Researcher: One phenylalanine on a helix of the target, the RelE toxin from Bacillales, has several side chains of our nanobody gathered around it.

Target: MSKQKYESEFHPKFFDTLDDATDHMTEEEFSMFYELFEHERKILEKNPYNNSRECKYGILREKGFRTMTFHSKLPKNGTGDMRIIFEVNEETKIVFYFAVGKRINERPRPADDIYSKAENMLKESQWNNN

Starting nanobody: QVQLVESGGGLVQAGDSLRLACAASGITFSLYSMGWFRQAPGKEREYIARITPFFDITYYADSVKGRYTISRDNAKNTAYLQMNSLKPEDTANYYCAADKRLAPLTSPSDYDYWGQGTQVTVSS

Predicted structure:
Amino acid sequence: MSKQKYESEFHPKFFDTLDDATDHMTEEEFSMFYELFEHERKILEKNPYNNSRECKYGILREKGFRTMTFHSKLPKNGTGDMRIIFEVNEETKIVFYFAVGKRINERPRPADDIYSKAENMLKESQWNNN
Amino acid sequence: QVQLVESGGGLVQAGDSLRLACAASGITFSLYSMGWFRQAPGKEREYIARITPFFDITYYADSVKGRYTISRDNAKNTAYLQMNSLKPEDTANYYCAADKRLAPLTSPSDYDYWGQGTQVTVSS
């Protein structure tokens, strides 16, 4: 049996992004979402690289963030609508969850898109840490 | 329809421990975050502690950190507040509250449902 190799830690604002992504859901929809999210989180704890990719652009790329795609509901249709944005600390074996939310693939990229939200959070964290 | 009922309050001496319980009905308890607040006469409600329904995450106000422990039992639809090393300053009416969000909420206005409270009195 495989053993869990990484621990999970969460940015303080991560839960705000989770709440924002799920605030429209009924209790049944949220229960389904939570099971799908937990499934993906357990996958990341086993191997945070296998089903994820490096962020491609901007400050998220420059700071070394990764992203994983998943579905918010069953049945799964097409490409997953959700993203988990995280980083990995190999010295401590921690997957650090930064943000989660819906990918909105529109031009120009809307403020509600998960990558827009994550970029803004990163700017805020650097400011608040000064 | 929704009811939160606190129990376990009483009169104790400084240094004692108490365990409060908050029994919930009318909600899907396993999906709710639970919080504890307290209110002394003439004061505003004070945030004490919060526990999320998932991830086993707990939060504490600085005034009680290290002395109080929040927990939950989803099978019993009940949240608990273990209070150790009680001080006269902990004397208050203690309320439980519930909401659906996972963020670390500390304002009374953030919570959807409230109990009627249980009195804790700590004498010198």

Modeller: That is Phe15, in a largely helical site with an aromatic patch and an acidic stretch. Numbering is sequential along each chain, not an antibody scheme. All structures and outcomes here are computed predictions, with nothing measured in a lab.

Researcher: The first trial is Leu31Ile + Thr52Gln + Ile57His. Binder Leu31 rests on target Glu27 and Ile57 on Phe15, while Thr52 has no steady partner. Could this weaken the interaction?

Modeller: Unlikely; it is predicted to strengthen it, and this becomes the parent sequence, the best so far. Ile31 adds target Phe30, Gln52 reaches Phe15, and His57 spans Phe10 and Phe15. Fuller coverage of these rings probably helps, though no single swap can take the credit.

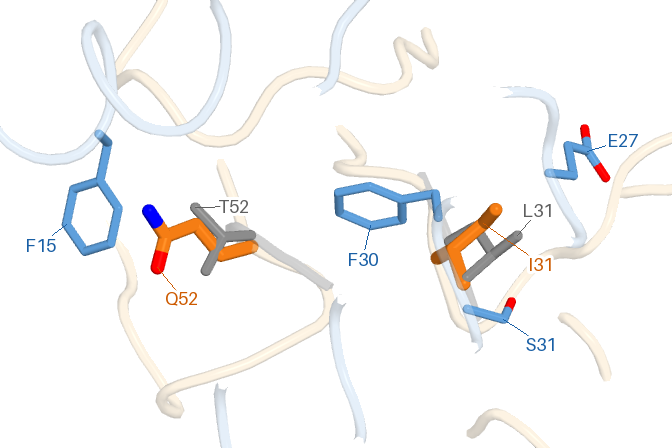
Leu31Ile and Thr52Gln, old side chains gray and new ones orange, with target Phe15, Glu27, Phe30 and Ser31 in blue. Each close-up shows one of several predicted models, with close polar atoms joined by dashes; a bond that most other predictions lack is treated as absent in the text.

Researcher: Binder Ile31 touches Glu27 and Phe30, Phe55 lies against the aromatic patch and Arg41, and Arg101 meets Asp19. Does Ile31Arg + Phe55Val + Arg101Tyr bring stronger binding?

Modeller: No, predicted binding weakens greatly, and no reliable pose emerges. Shrinking Phe55 and removing a positive charge beside the target's aspartate are both plausible causes.

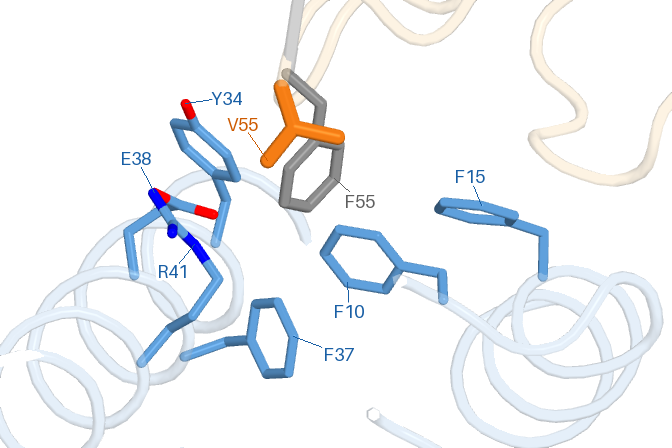
Phe55Val with target Phe10, Phe15, Tyr34, Phe37 and Arg41.

Researcher: Binder Ala103 touches target Asp16 and hydrogen-bonds to Asp19 through its backbone; Pro108 has no lasting contact. Is my colleague right that Ala103Arg + Pro108Leu binds more poorly?

Modeller: No, it is predicted to bind more strongly, so both swaps join the parent sequence. Arg103 forms salt bridges with Asp16, Asp19 and Asp20, and binder Phe54 gains Leu18, Phe33 and Phe37. Leu108 stays off the target, so charge pairing is the likelier explanation.

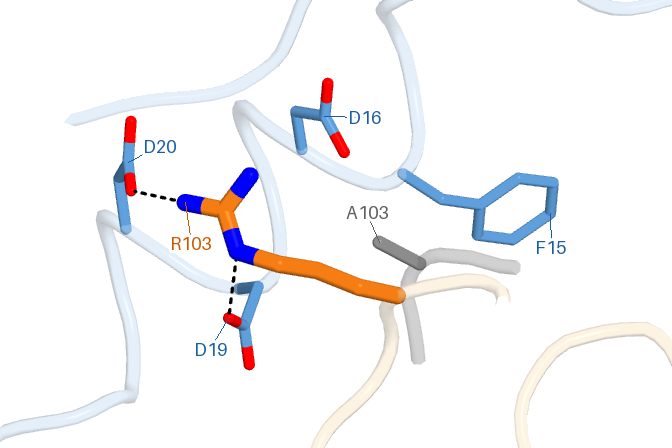
Ala103Arg with target Phe15, Asp16, Asp19 and Asp20.

Researcher: Binder Phe54 now nestles among Leu18, Phe30, Phe33, Tyr34 and Phe37, and Arg101 bridges to Asp19. Would you expect Phe54Leu + Arg101Lys to loosen the hold?

Modeller: Yes, the modelled hold loosens sharply. Leu54 picks up Glu38 but misses Phe30 and Phe33, and Lys101 touches Asp19 without the salt bridge. Keeping hydrophobicity and charge seems insufficient; shape and reach may matter too.

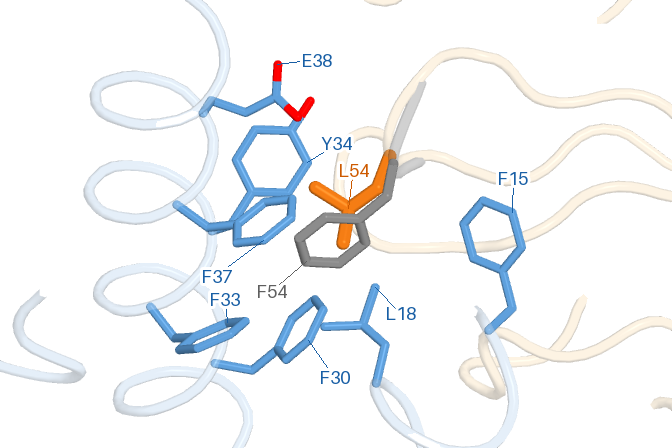
Phe54Leu with target Leu18, Phe30, Phe33, Tyr34 and Phe37.

Researcher: Binder Tyr32 hydrogen-bonds to Glu27, Phe54 sits in its hydrophobic pocket, and Tyr59 grazes Phe15. Is Tyr32Glu + Phe54Tyr + Tyr59Glu bad news for binding?

Modeller: Yes, predicted binding suffers badly, with no dependable placement of the nanobody. The new glutamates may be repelled by this acidic surface, and the pocket may not accommodate a hydroxyl.

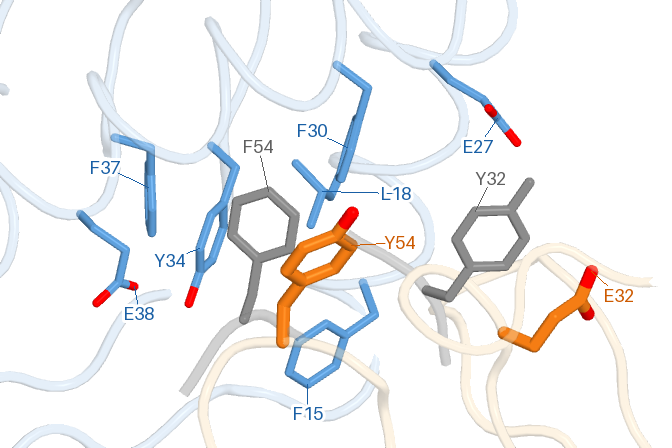
Phe54Tyr and Tyr32Glu with target Leu18, Glu27, Phe30, Tyr34 and Phe37.

Researcher: Binder Arg103 pairs with Asp16, Asp19 and Asp20. Could Arg103Ser weaken the interaction?

Modeller: Yes, it likely weakens it. Ser103 hydrogen-bonds to Asp16 and Asp19, but the salt bridges vanish and binder Phe54 loses Leu18, Phe33 and Phe37. As a lone swap, this supports the arginine's part in the earlier gain: neutral hydrogen bonds apparently cannot replace its charge and length.

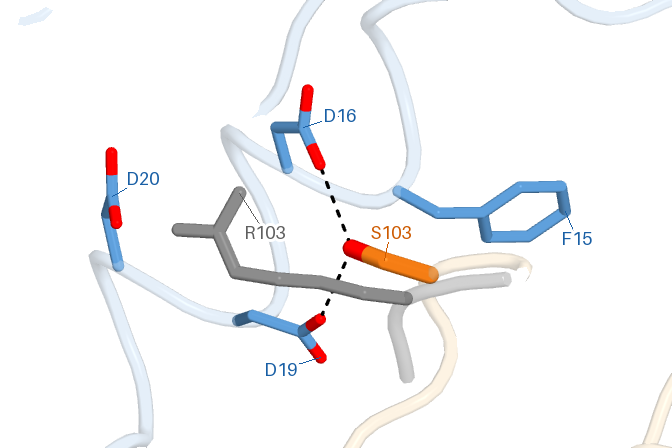
Arg103Ser with target Phe15, Asp16, Asp19 and Asp20.

Researcher: Binder His57 covers Phe10 and Phe15. Leu102 contacts Leu18, Asp19 and Phe30, with a backbone hydrogen bond to Asp19. Does His57Gly + Leu102Gln strengthen binding?

Modeller: No, computed binding is about the same, and the parent sequence stays. Gly57 loses steady contact, while Gln102 keeps Leu18 and the backbone bond. New hydrogen bonds, from binder Thr28 to Glu27 and Pro53 to Tyr34, may offset the losses, which include some salt bridges.

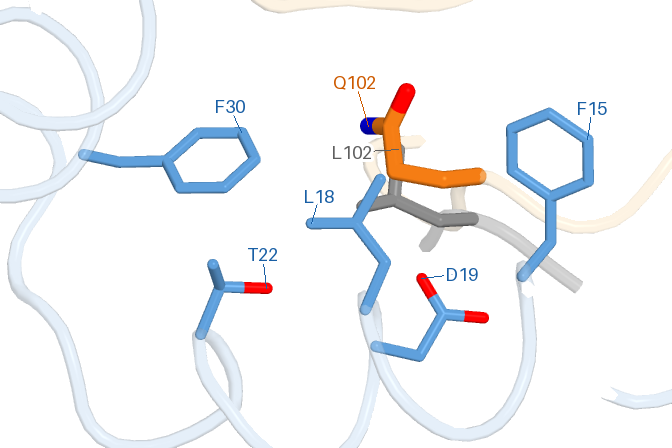
Leu102Gln with target Phe15, Leu18, Asp19, Thr22 and Phe30.

Researcher: Binder Phe55 touches Phe10, Phe14, Phe15, Phe37, Arg41 and Tyr97, and Leu102 lies on Leu18, Asp19 and Phe30. My colleague thinks Phe55Leu + Leu102Phe binds less well. Is that true?

Modeller: Yes, the prediction sides with your colleague. Leu55 retains only Phe10 and Arg41. Phe102 adds Phe15 and Tyr34, but binder Phe54 shifts away from Leu18, Phe30 and Phe33. The incoming ring may crowd it, while leucine probably underfills the aromatic patch.

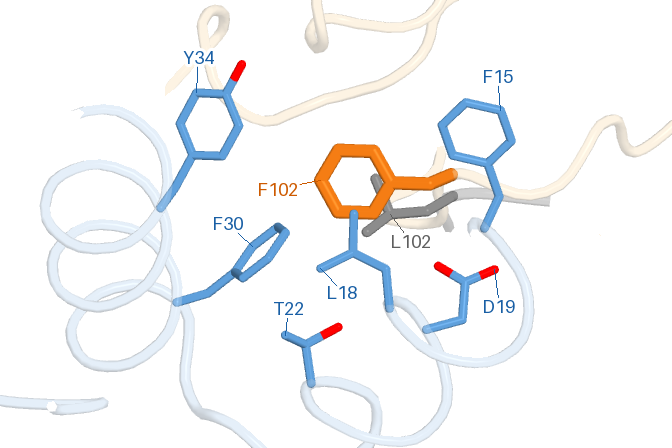
Leu102Phe with target Phe15, Leu18, Asp19, Phe30 and Tyr34.

Researcher: Would you expect Tyr32Asn + Phe55Ser to loosen the hold? Binder Tyr32 bonds to Glu27, and Phe55 fills the aromatic patch.

Modeller: Yes, the predicted hold is far looser, and the pose becomes uncertain. Serine offers almost no nonpolar surface to those rings, and asparagine may be too short to reach Glu27.

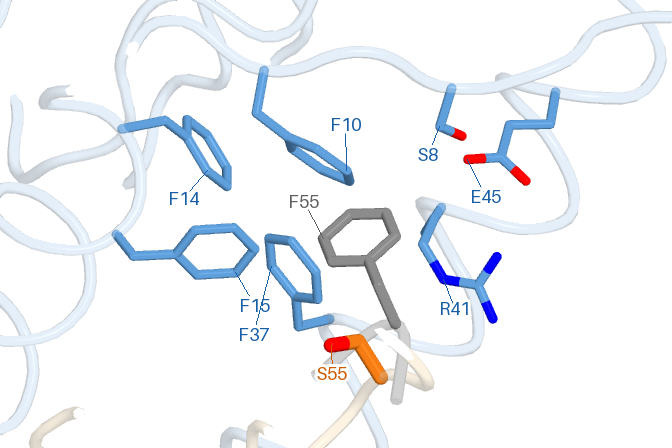
Phe55Ser, laid onto the earlier design's pose, with target Phe10, Phe14, Phe15, Phe37 and Arg41.

Researcher: Binder Lys100 has a salt bridge with target Glu27. Frankly, is Lys100Leu bad news?

Modeller: No, good news: predicted binding rises, and the parent sequence takes this swap. Leu100 packs against Glu27 and Phe30, and binder Tyr32 also settles against Glu27. A salt bridge competing with water can be worth little, so covering Phe30 probably pays more.

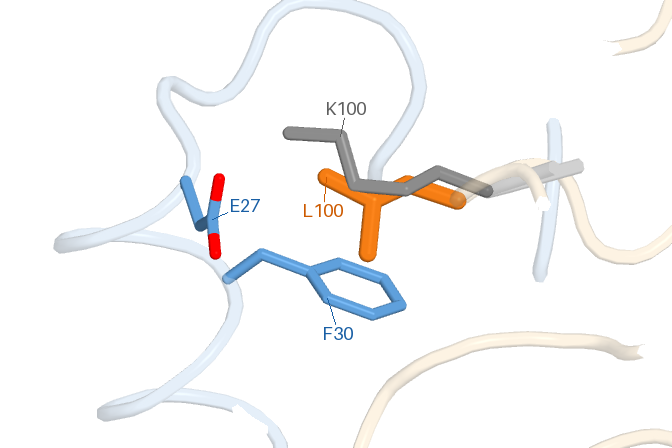
Lys100Leu with target Glu27 and Phe30.

Researcher: Binder Phe54 still occupies its pocket, and Arg101 pairs with Asp19. Could Phe54Lys + Arg101Ile weaken the interaction?

Modeller: Yes, it likely weakens it severely; no convincing complex is predicted. Burying lysine's charge among hydrophobic residues should be costly, and isoleucine cannot form the salt bridge.

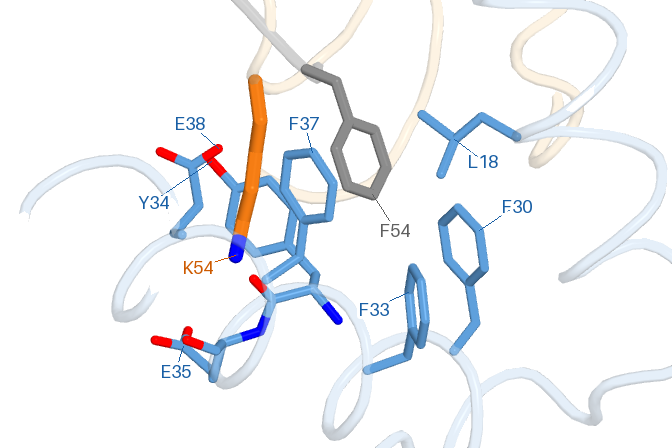
Phe54Lys, laid onto the earlier design's pose, with target Leu18, Phe30, Phe33, Tyr34 and Phe37.

Researcher: Binder Pro53 only brushes target Tyr34. Does Pro53Phe give stronger binding?

Modeller: No, expected binding falls steeply, leaving no trustworthy pose. So light a contact doesn't explain that. Proline may shape CDR2 to present Phe54 and Phe55, or there may be no room for a phenyl ring.

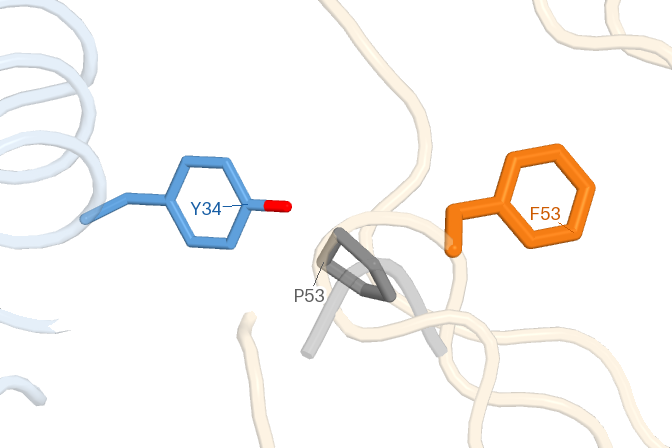
Pro53Phe with target Tyr34.

Researcher: Binder Phe54 is in the pocket, Leu100 on Glu27 and Phe30, and Arg103 on the aspartates. Does Phe54Arg + Leu100Asp + Arg103Gln bind more poorly, as my colleague believes?

Modeller: Yes, far more poorly in the prediction, which finds no credible pose. Each swap could contribute: a charge enters the pocket, an acid faces Glu27, and the aspartates lose a positive partner.

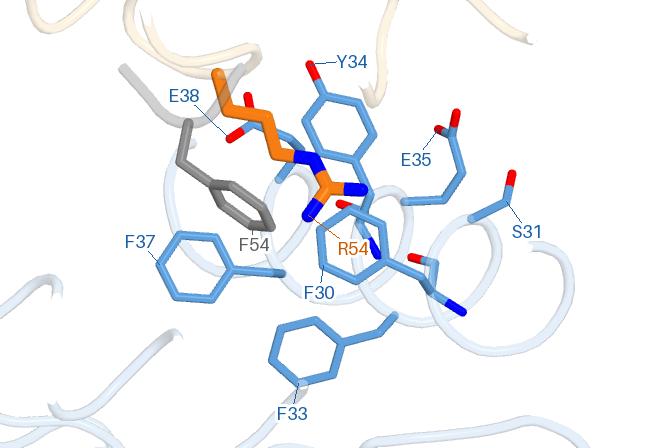
Phe54Arg, laid onto the earlier design's pose, with target Phe30, Phe33, Tyr34, Phe37 and Glu38.

Researcher: Would you expect Phe54Trp + His57Phe to loosen the hold? Binder Phe54 reaches from Leu18 to Phe37, and His57 touches Phe10 and Phe15.

Modeller: Yes, the computed hold loosens greatly. Phe57 keeps the same partners, but Trp54 misses Phe30 and Phe33, and binder Phe55 loses Phe37 and Tyr97. Tryptophan may be too bulky to seat properly, though it is not tested alone.

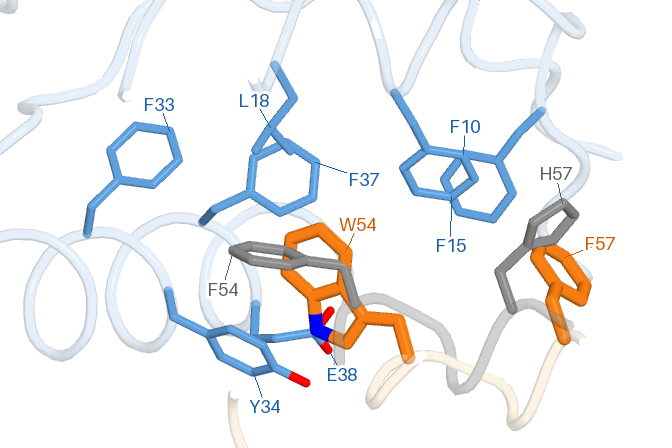
Phe54Trp and His57Phe with target Phe10, Phe15, Leu18, Phe33, Tyr34 and Phe37.

Researcher: Binder Ser30 skims Tyr34, Tyr59 skims Phe15, and Leu102 contacts Leu18, Asp19 and Phe30. Is Ser30Gly + Tyr59Ser + Leu102Phe bad news?

Modeller: Yes, modelled binding suffers heavily. Gly30 still skims Tyr34, Ser59 loses touch, and Phe102 adds Phe15. Binder Phe54 again loses Phe30 and Phe33, suggesting crowding, and Arg103 loses its bridge to Asp20.

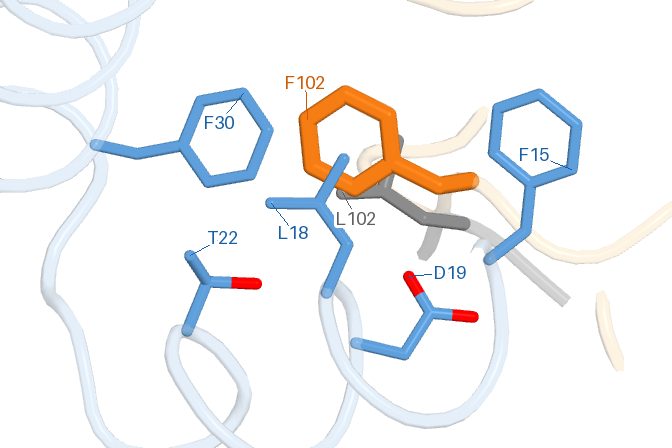
Leu102Phe with target Phe15, Leu18, Asp19, Thr22 and Phe30.

Researcher: Could Leu102Tyr alone weaken the interaction? That leucine has the same partners and its backbone bond to Asp19.

Modeller: Yes, it likely weakens it a great deal. Tyr102 keeps the bond and gains Phe15 and Tyr34, yet binder Phe54 loses Phe30 and Phe33, and Phe55 loses Phe15. Since glutamine appears tolerated here, the trouble is probably a bulky ring displacing its neighbours.

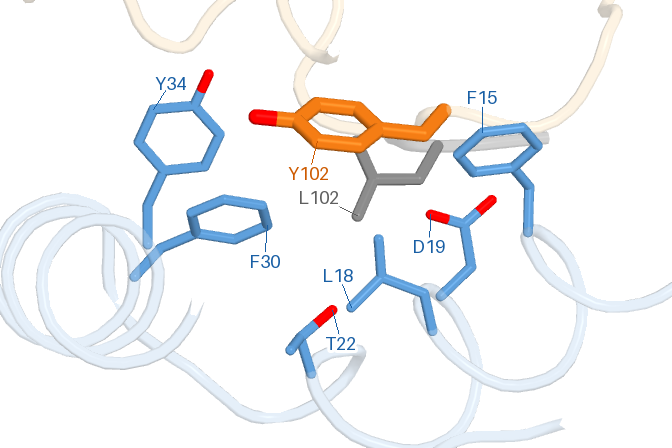
Leu102Tyr with target Phe15, Leu18, Asp19, Phe30 and Tyr34.

Researcher: Binder His57 rests on Phe10 and Phe15, and Arg101 bridges to Asp19. Does His57Thr + Arg101Lys bring stronger binding?

Modeller: No, predicted binding is much weaker. Thr57 hardly reaches either ring, and Lys101 again meets Asp19 without a salt bridge. Glycine at 57 cost little in its pairing, so I suspect the lysine, without proof.

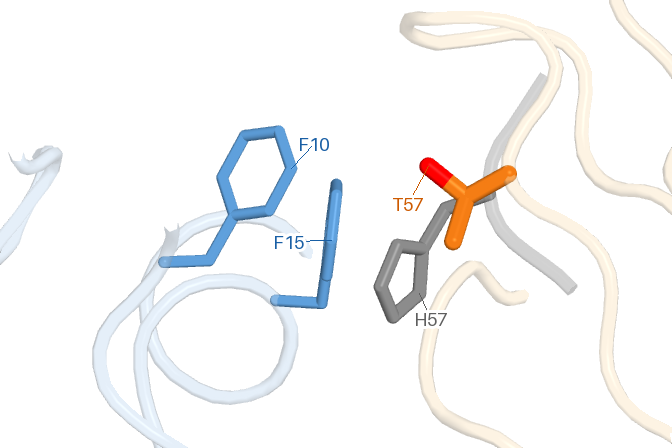
His57Thr with target Phe10 and Phe15.

Researcher: Which design comes out best overall?

Modeller: The parent sequence carrying Leu31Ile + Thr52Gln + Ile57His + Lys100Leu + Ala103Arg + Pro108Leu. It has a confidently modelled interface and is predicted to bind far better than the starting nanobody.

Final nanobody: QVQLVESGGGLVQAGDSLRLACAASGITFSIYSMGWFRQAPGKEREYIARIQPFFDHTYYADSVKGRYTISRDNAKNTAYLQMNSLKPEDTANYYCAADLRLRPLTSLSDYDYWGQGTQVTVSS

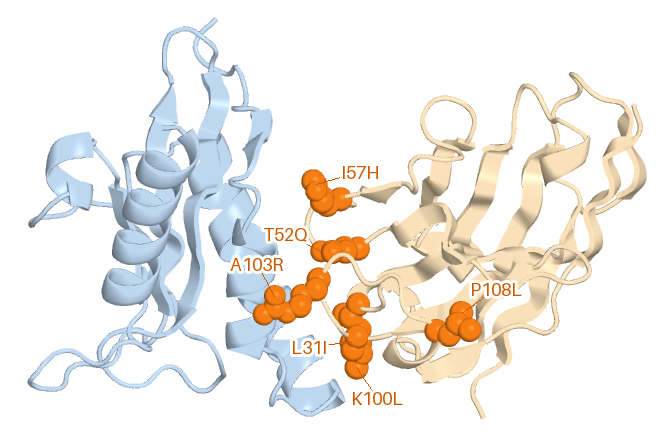
The whole final complex, target pale blue and binder pale orange, with side chains that differ from the start as orange spheres.

Researcher: So what does this target want from a binder?

Modeller: The predictions favor phenylalanines at binder 54 and 55, after Pro53. The first fits among target Leu18, Phe30, Phe33, Tyr34 and Phe37; the second meets Phe10, Phe14, Phe15, Phe37, Arg41 and Tyr97. They also favor arginine at 103 against Asp16, Asp19 and Asp20, and at 101 against Asp19. The case for 54, 55 and 101 rests on combined swaps.

Around that core, they favor leucine at binder 100 and isoleucine at 31 covering target Phe30, with Tyr32 bonding to Glu27. Position 102 suits a medium side chain such as leucine, its backbone bonded to Asp19, while 57 seems less essential. They point away from rings at 102, phenylalanine at 53, charge or extra bulk at 54, smaller residues at 55, and new acids facing this already acidic site.